Engineer: The target is a DUF6894 family protein from Bradyrhizobium sp. CCGB12, and the site spans helices, strands and nearby loops. The binder is a nanobody, numbered sequentially rather than by an antibody scheme.

Target: MARHERIRVPLDSREMAMPEPPAPLPVFPGMTFFHFDLYDGNEDHTDEDGNDLPDVPAARRLAIEALGQMIIDAGVKDQHGLKAVTVRDARGEVLRVSANIIVSTP

Starting nanobody: EVQLVESGGGLVQAGESLRLSCAASGSIYVIREMGWYRQPPGKQREGVAAIYSDGSTDYAESVKGRFAISKANAKNTVYLQMNSLRPEDTAVYYCKVKDLVEPYWGQGTQVTVSS

Predicted complex (target, then binder):
């Protein structure tokens, strides 16, 4: 399977960089382009670059993995509440996975 | 906050080897790619090597057979073994780590190869 990725000249930080506009990436047979937007309970992180994956189940697995890592990170940060990953394709939202951390004390 | 810490650069003679390391820390979710770029004196930055989550790799033509990229997933660390170094390999080498959402870049480490 050929990887579609261009190695680019890195620029020093965001102050000098012009964000590259989203461009359609070549789609190999059997691949679909998905975006993963994360809500970590405090901020939204929008996936502008996207990921080339074979199907929805592959995207779902990565979304669940990301959610799990956000839960671990929340423990380090002592954060509670909602964490979510939203998966989008060219037509819009495909699926959303979420977890809500609730701390109850008697 | 995400931090990338590069190490292993320095001054070496042509034909010698160096090993670069880059350790990533902070809130990084699902690493998709780790890699190395370089900026030679007076030139634009160029890609050197990349390693992807499935273990596959890409190399610039100018380094194939001399450089080897590898990673230690448990440490979120990427390495670049640079063998048979040439004066034209002289550059600031930058680490890149891309998670599911964003690329992150290191501050760079100088590699100087004298003839």
């Amino acid at each position: 399977m050929a990887r579609h990725e261009r190695i680019r000249v890195p620029l020093d930080s965001r102050e000098m960089a012009m964000p590259e506009p989203p461009a359609p990436l070549p789609v190999f047979p059997g691949m679909t382009f998905f975006h993963f937007d994360l809500y970590d309970g405090n901020e939204d992180h929008t996936d502008e670059d996207g990921n080339d994956l074979p199907d929805v189940p592959a995207a779902r697995r990565l979304a669940i993995e990301a959610l799990g890592q956000m839960i671990i990170d929340a423990g380090v940060k002592d954060q509670h509440g909602l964490k979510a990953v939203t998966v989008r394709d060219a037509r819009g939202e495909v699926l959303r996975v979420s977890a809500n951390i609730i701390v109850s004390t008697p | 906050e995400v931090q990338l810490v590069e190490s292993g650069g320095g001054l070496v003679q042509a034909g010698e080897s160096l090993r670069l390391s880059c350790a990533a820390s902070g809130s990084i979710y699902v690493i998709r790619e780790m890699g190395w770029y370089r900026q030679p004196p007076g030139k634009q930055r160029e890609g050197v090597a990349a390693i992807y989550s499935d273990g596959s790799t890409d190399y610039a033509e100018s380094v194939k057979g001399r450089f080897a990229i590898s990673k230690a997933n448990a440490k979120n660390t990427v390495y670049l073994q640079m063998n048979s170094l040439r004066p034209e390999d002289t550059a600031v080498y930058y680490c890149k780590v891309k998670d599911l959402v964003e690329p992150y870049w290191g501050q760079g480490t100088q590699v100087t190869v004298s003839s």

Analyst: Every structure and effect here is computed by a model, and none is measured. Each variant is made from the incumbent, the best design so far, and compared with it.

Engineer: What does Val101Gly do in CDR3?

Analyst: It is predicted to bind far worse. Val101 rests against the target's Leu38, His45 and Asp47, and with glycine the model cannot place the nanobody reliably. In this version of the loop, that packing seems to matter.

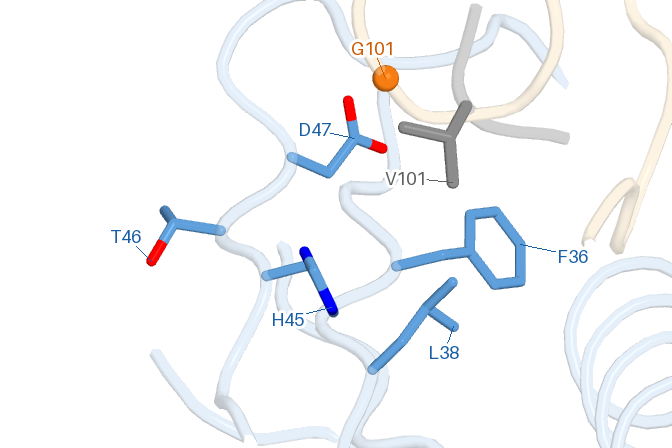
Val101Gly near target Leu38, His45 and Asp47, with the old side chain gray, the new one orange and target residues blue. Only one of the repeated predictions is pictured each time, with dashes for its possible hydrogen bonds; the discussion ignores those that don't recur across predictions.

Engineer: And Tyr29Phe, in CDR1?

Analyst: Predicted binding is much weaker. Tyr29 lies against target Leu38, Gln69, Met70 and Asp73, and hydrogen-bonds to that aspartate. Phenylalanine lacks only the hydroxyl yet yields no dependable pose, which suggests this partly polar patch prefers a ring with a polar tip.

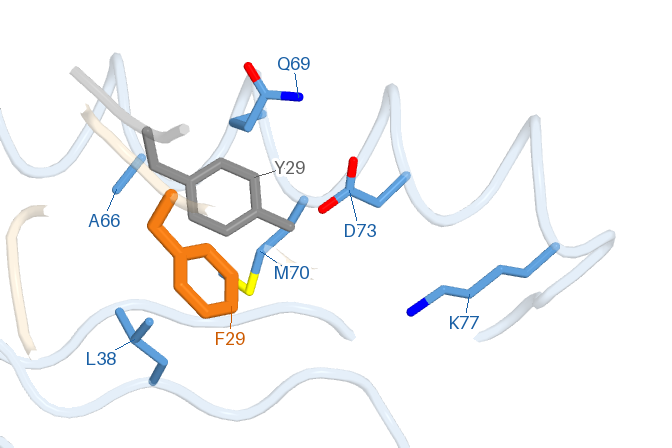
Tyr29Phe beside target Leu38, Gln69, Met70 and Asp73.

Engineer: How about Tyr52Trp, in CDR2?

Analyst: Predicted binding is about the same, so the incumbent stays. Tyr52 has no consistent contact, whereas tryptophan meets target Arg6 and Arg8. The pose shifts, bringing binder Tyr37 into a hydrogen bond with target Glu15, and binder Ala50 against target Leu11. The contacts don't explain why this earns nothing.

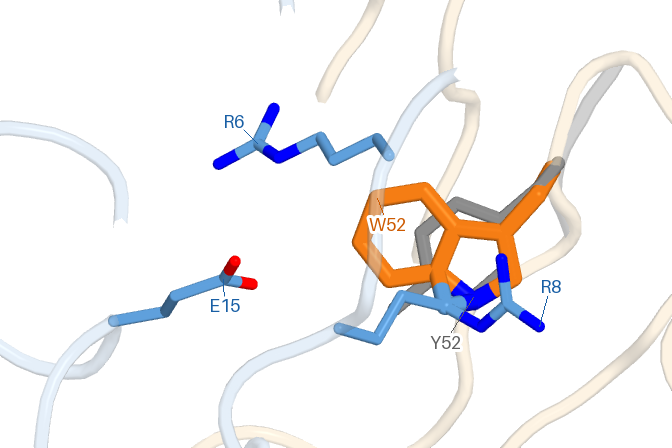
Tyr52Trp with target Arg6, Arg8 and Glu15, the old binder laid onto the new pose.

Engineer: What about Tyr29Leu+Arg32Lys, both in CDR1?

Analyst: That variant is far less likely to bind, by the model, and has no clear placement. It gives up the tyrosine ring and the arginine that hydrogen-bonds to target Asn51. Leucine stays hydrophobic and lysine positive, but those properties apparently aren't enough. Either mutation could be responsible.

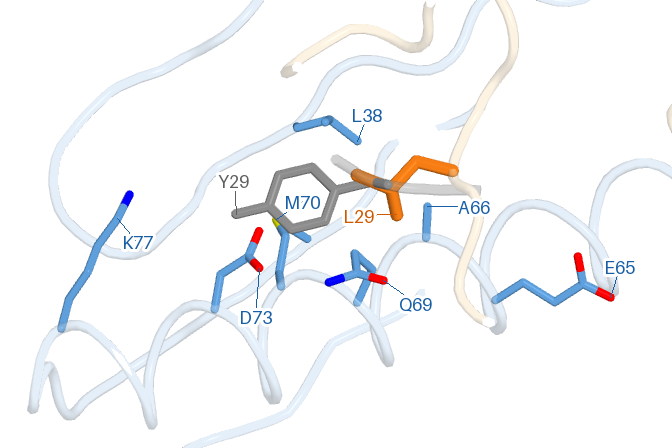
Tyr29Leu among target Leu38, Gln69, Met70 and Asp73.

Engineer: And Tyr52Pro+Ser56Ala, in CDR2?

Analyst: Predicted binding is essentially unchanged, and neither mutation is kept. Neither position holds a lasting contact before or after, which may explain the tolerance. The pose moves, and binder Val30 loses its backbone hydrogen bond to target Gln69 at no evident cost.

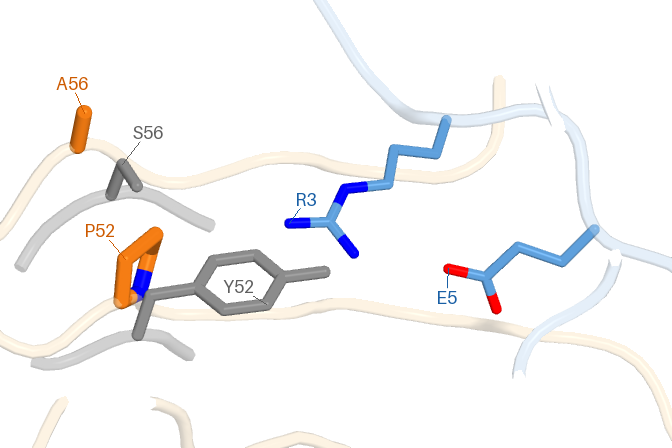
Tyr52Pro+Ser56Ala with target Arg3 and Glu5.

Engineer: What happens with Val30Leu, in CDR1?

Analyst: It is predicted to bind worse. Valine sits against the target's helical Glu65 and Ala66, while leucine leaves the pose uncertain. The longer side chain may fit poorly so close to the helix.

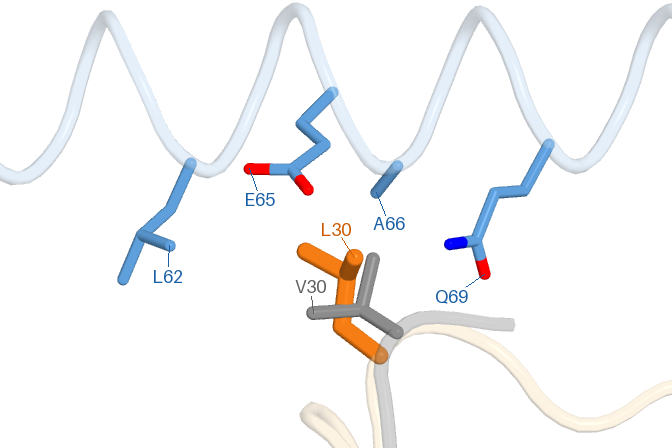
Val30Leu beside target Glu65, Ala66 and Gln69.

Engineer: And Val30Gly?

Analyst: Predicted binding is weaker here too, with no settled pose. Glycine removes the side chain that meets the helix and loosens the backbone. Together, these variants suggest that valine's compact, branched shape suits the spot.

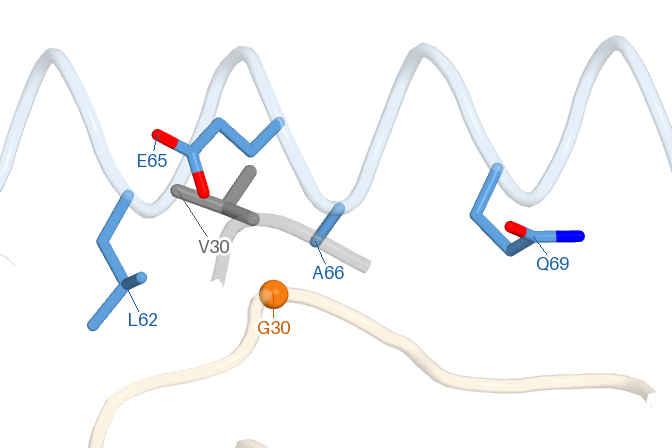
Val30Gly beside target Glu65, Ala66 and Gln69.

Engineer: How does Tyr52Phe+Ser56Gly+Leu100Trp fare, across CDR2 and CDR3?

Analyst: By the model, it is much less likely to bind. Leu100 nestles against target Phe36 and Leu62, with a backbone hydrogen bond to Asn51, and the variant has no reliable pose. Since the CDR2 positions lack steady contacts, tryptophan's bulk is a plausible cause, though it isn't isolated.

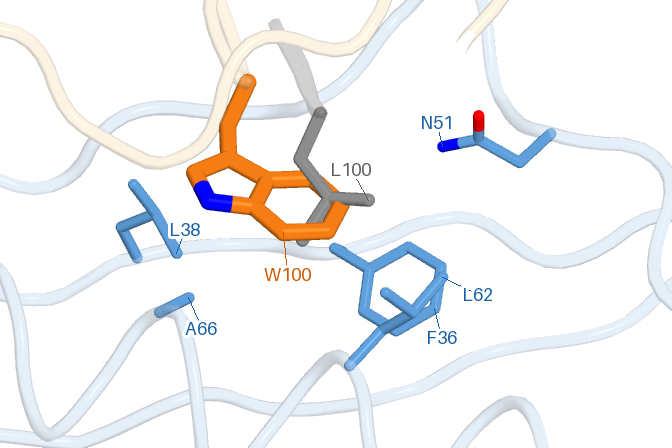
Leu100Trp with target Phe36, Asn51 and Leu62.

Engineer: What about Leu100Ile?

Analyst: It is predicted to bind better and becomes the incumbent. Isoleucine keeps leucine's contacts and also reaches target Ala66, so branching nearer the backbone seems to suit this hydrophobic patch. As the pose shifts, binder Arg32 meets target Leu62 and binder Pro103 meets target Asp49, while binder Val30 loses its backbone bond to target Gln69.

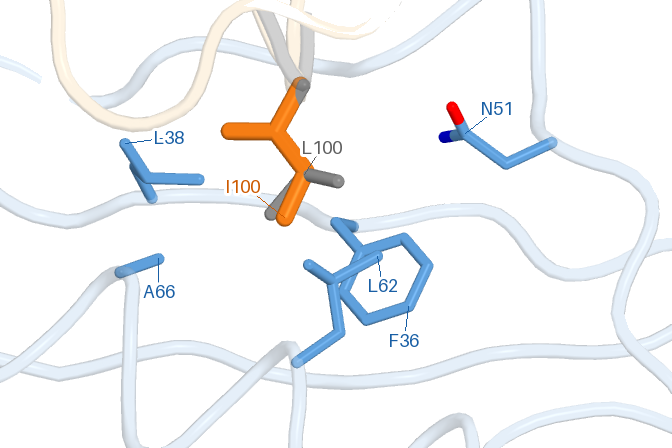
Leu100Ile with target Phe36, Leu62 and Ala66.

Engineer: And Ser53Asp+Ser56Phe, in CDR2?

Analyst: Predicted binding is stronger, and both carry forward. Ser56 only grazes target Arg3, whereas phenylalanine lies against Arg3 and Arg8. Position 53 goes from no steady contact to brushing target Arg8. Aromatic faces and negative charges both suit arginines, so either mutation may help.

The pose also adjusts. Binder Tyr52 meets target Arg8, binder Tyr29 trades packing against target Asp73 for Ala66, and binder Arg32 comes near the similarly charged target Arg6.

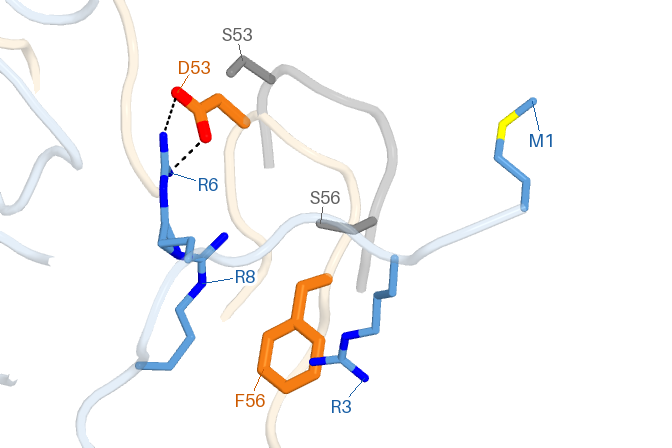
Ser53Asp+Ser56Phe with target Arg3, Arg6 and Arg8.

Engineer: What does Val101Gly+Glu102Gly+Pro103Ser do to CDR3?

Analyst: This variant is more likely to bind, by the model, and takes over as incumbent. Valine's packing gives way to light contact with target Phe36, Leu38 and His45 through Asp47. Gly102 skims target Asp47 and Asp49, where glutamate had no stable partner. Ser103 replaces proline's packing against Asp49 with backbone and side-chain hydrogen bonds.

Binder Tyr29 regains its packing against target Asp73, while binder Ser27 loses its hydrogen bond there and binder Lys98 loses its packing and salt bridge with target Asp49. A more flexible, less negative loop may fit this acidic stretch better. Val101Gly alone is harmful in the starting design, so its effect appears to depend on context.

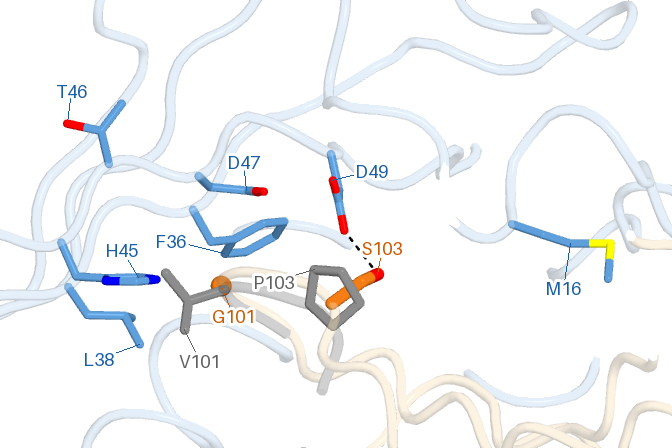
Val101Gly+Pro103Ser with target His45, Asp47 and Asp49.

Engineer: How about Val30Ser+Arg32His, in CDR1?

Analyst: Predicted binding is far weaker, and no convincing pose emerges. Serine puts a small polar group where valine meets target Glu65 and Ala66, and histidine may be too short to keep arginine's bond to target Asn51. Their effects can't be separated.

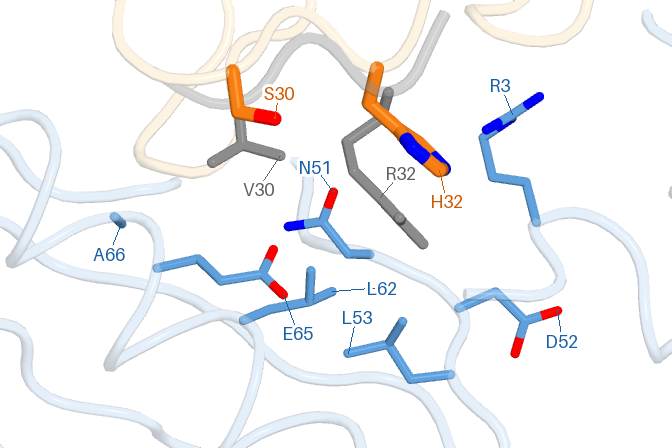
Val30Ser+Arg32His with target Asn51, Glu65 and Ala66.

Engineer: And Tyr29Ser+Asp53Glu+Ile100Met, one in each CDR?

Analyst: It is predicted to bind much worse, with its placement unresolved. Serine removes the ring lying against target Leu38, Gln69, Met70 and Asp73, and flexible methionine replaces isoleucine at target Phe36 and Leu62. Asp53 only brushes target Arg3 in the incumbent, so the other two mutations seem likelier causes.

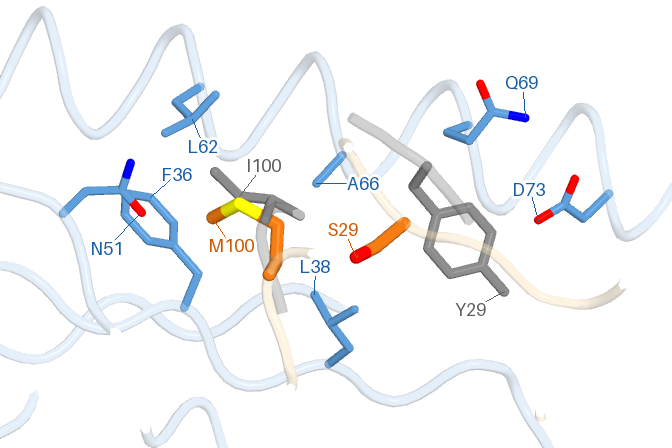
Tyr29Ser+Ile100Met with target Phe36, Leu38, Leu62 and Asp73.

Engineer: What about Arg32Glu+Gly101Tyr, in CDR1 and CDR3?

Analyst: The model makes it far less likely to bind and finds no firm pose. Reversing the charge might ease repulsion from target Arg6, but it removes the arginine bonded to target Asn51. Tyrosine could also crowd the target loop around His45, which glycine only skims.

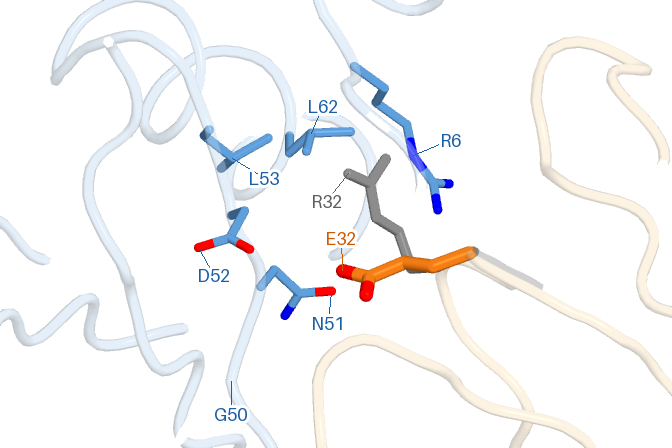
Arg32Glu near target Arg6 and Asn51, the variant laid onto the earlier design's pose.

Engineer: And Ile100Met+Gly101Val, in CDR3?

Analyst: Predicted binding is much weaker, without a trustworthy pose. Methionine may fit target Phe36 and Leu62 less snugly than isoleucine. Alternatively, valine may suit the starting loop but not the remodelled one.

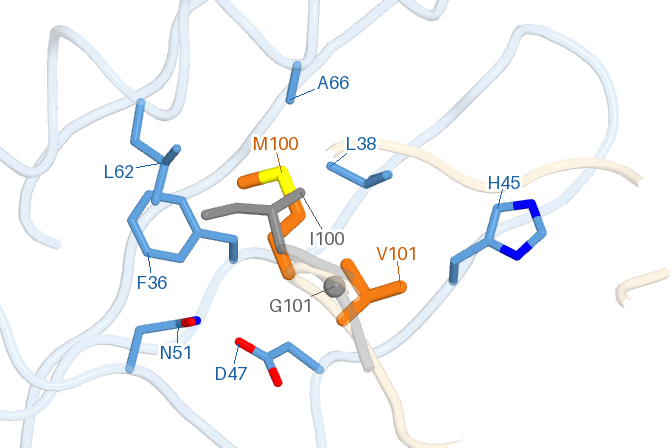
Ile100Met+Gly101Val with target Phe36, Leu38, His45 and Leu62.

Engineer: What does Ile100Phe do?

Analyst: It is predicted to bind worse. Phenylalanine keeps the contacts with target Phe36, Leu62 and Asn51 and adds Leu38, Ala66 and Val85. Binder Tyr29 also gains a hydrogen bond to target Asp73, and binder Val30 reaches target Leu62. These added contacts don't account for the decline.

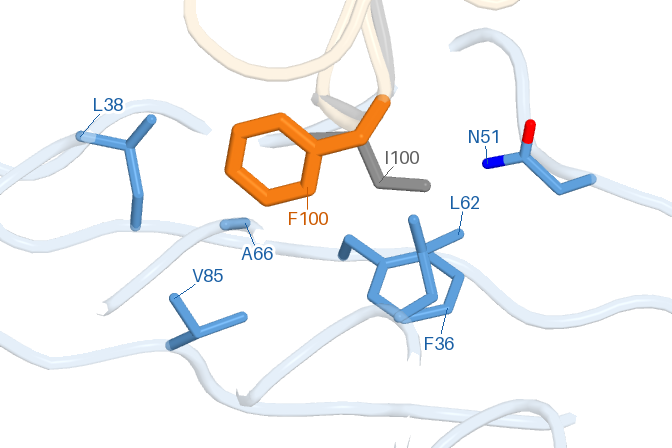
Ile100Phe with target Phe36, Leu38, Leu62 and Val85.

Engineer: Which design comes out best overall?

Analyst: The one carrying Ser53Asp+Ser56Phe+Leu100Ile+Val101Gly+Glu102Gly+Pro103Ser. It is predicted to bind far better than the start, and the model is confident of its interface.

Its sequence is: EVQLVESGGGLVQAGESLRLSCAASGSIYVIREMGWYRQPPGKQREGVAAIYDDGFTDYAESVKGRFAISKANAKNTVYLQMNSLRPEDTAVYYCKVKDIGGSYWGQGTQVTVSS

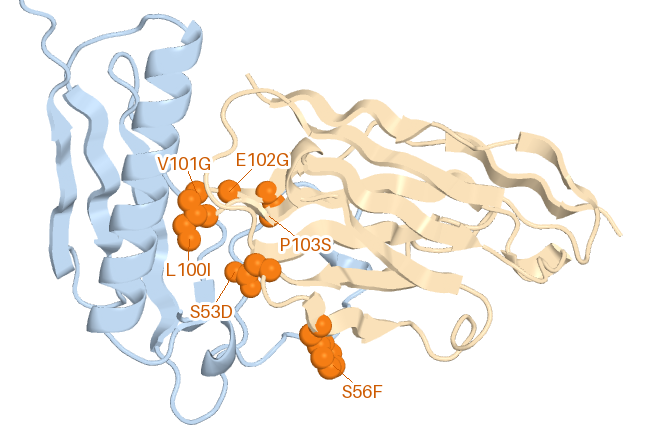
The whole final complex, with the target pale blue, the binder pale orange and side chains that differ from the start as orange spheres.

Engineer: So what does this target want from a binder?

Analyst: In CDR1, the predictions favor tyrosine at 29 and compact valine at 30 against the target helix, with arginine at 32 bonding to target Asn51. In CDR3, they favor branched, hydrophobic isoleucine at 100 against target Phe36 and Leu62. As a group, they favor glycines at 101 and 102 with a serine at 103 that hydrogen-bonds to target Asp49.

In CDR2, they favor an acidic 53 paired with an aromatic 56 near the target's arginines, while position 52 is tolerant in the starting design. Binder Lys96 adds a salt bridge to target Glu15, and framework Trp105 and Arg45 rest against target Glu15 and Met16, respectively.

The predictions argue against replacing binder Tyr29 or Val30, putting an aromatic at 100, or introducing Gly101 alone. Methionine at 100 and replacements for Arg32 also look risky, though they appear only alongside other mutations. Extra contacts alone do not ensure stronger predicted binding.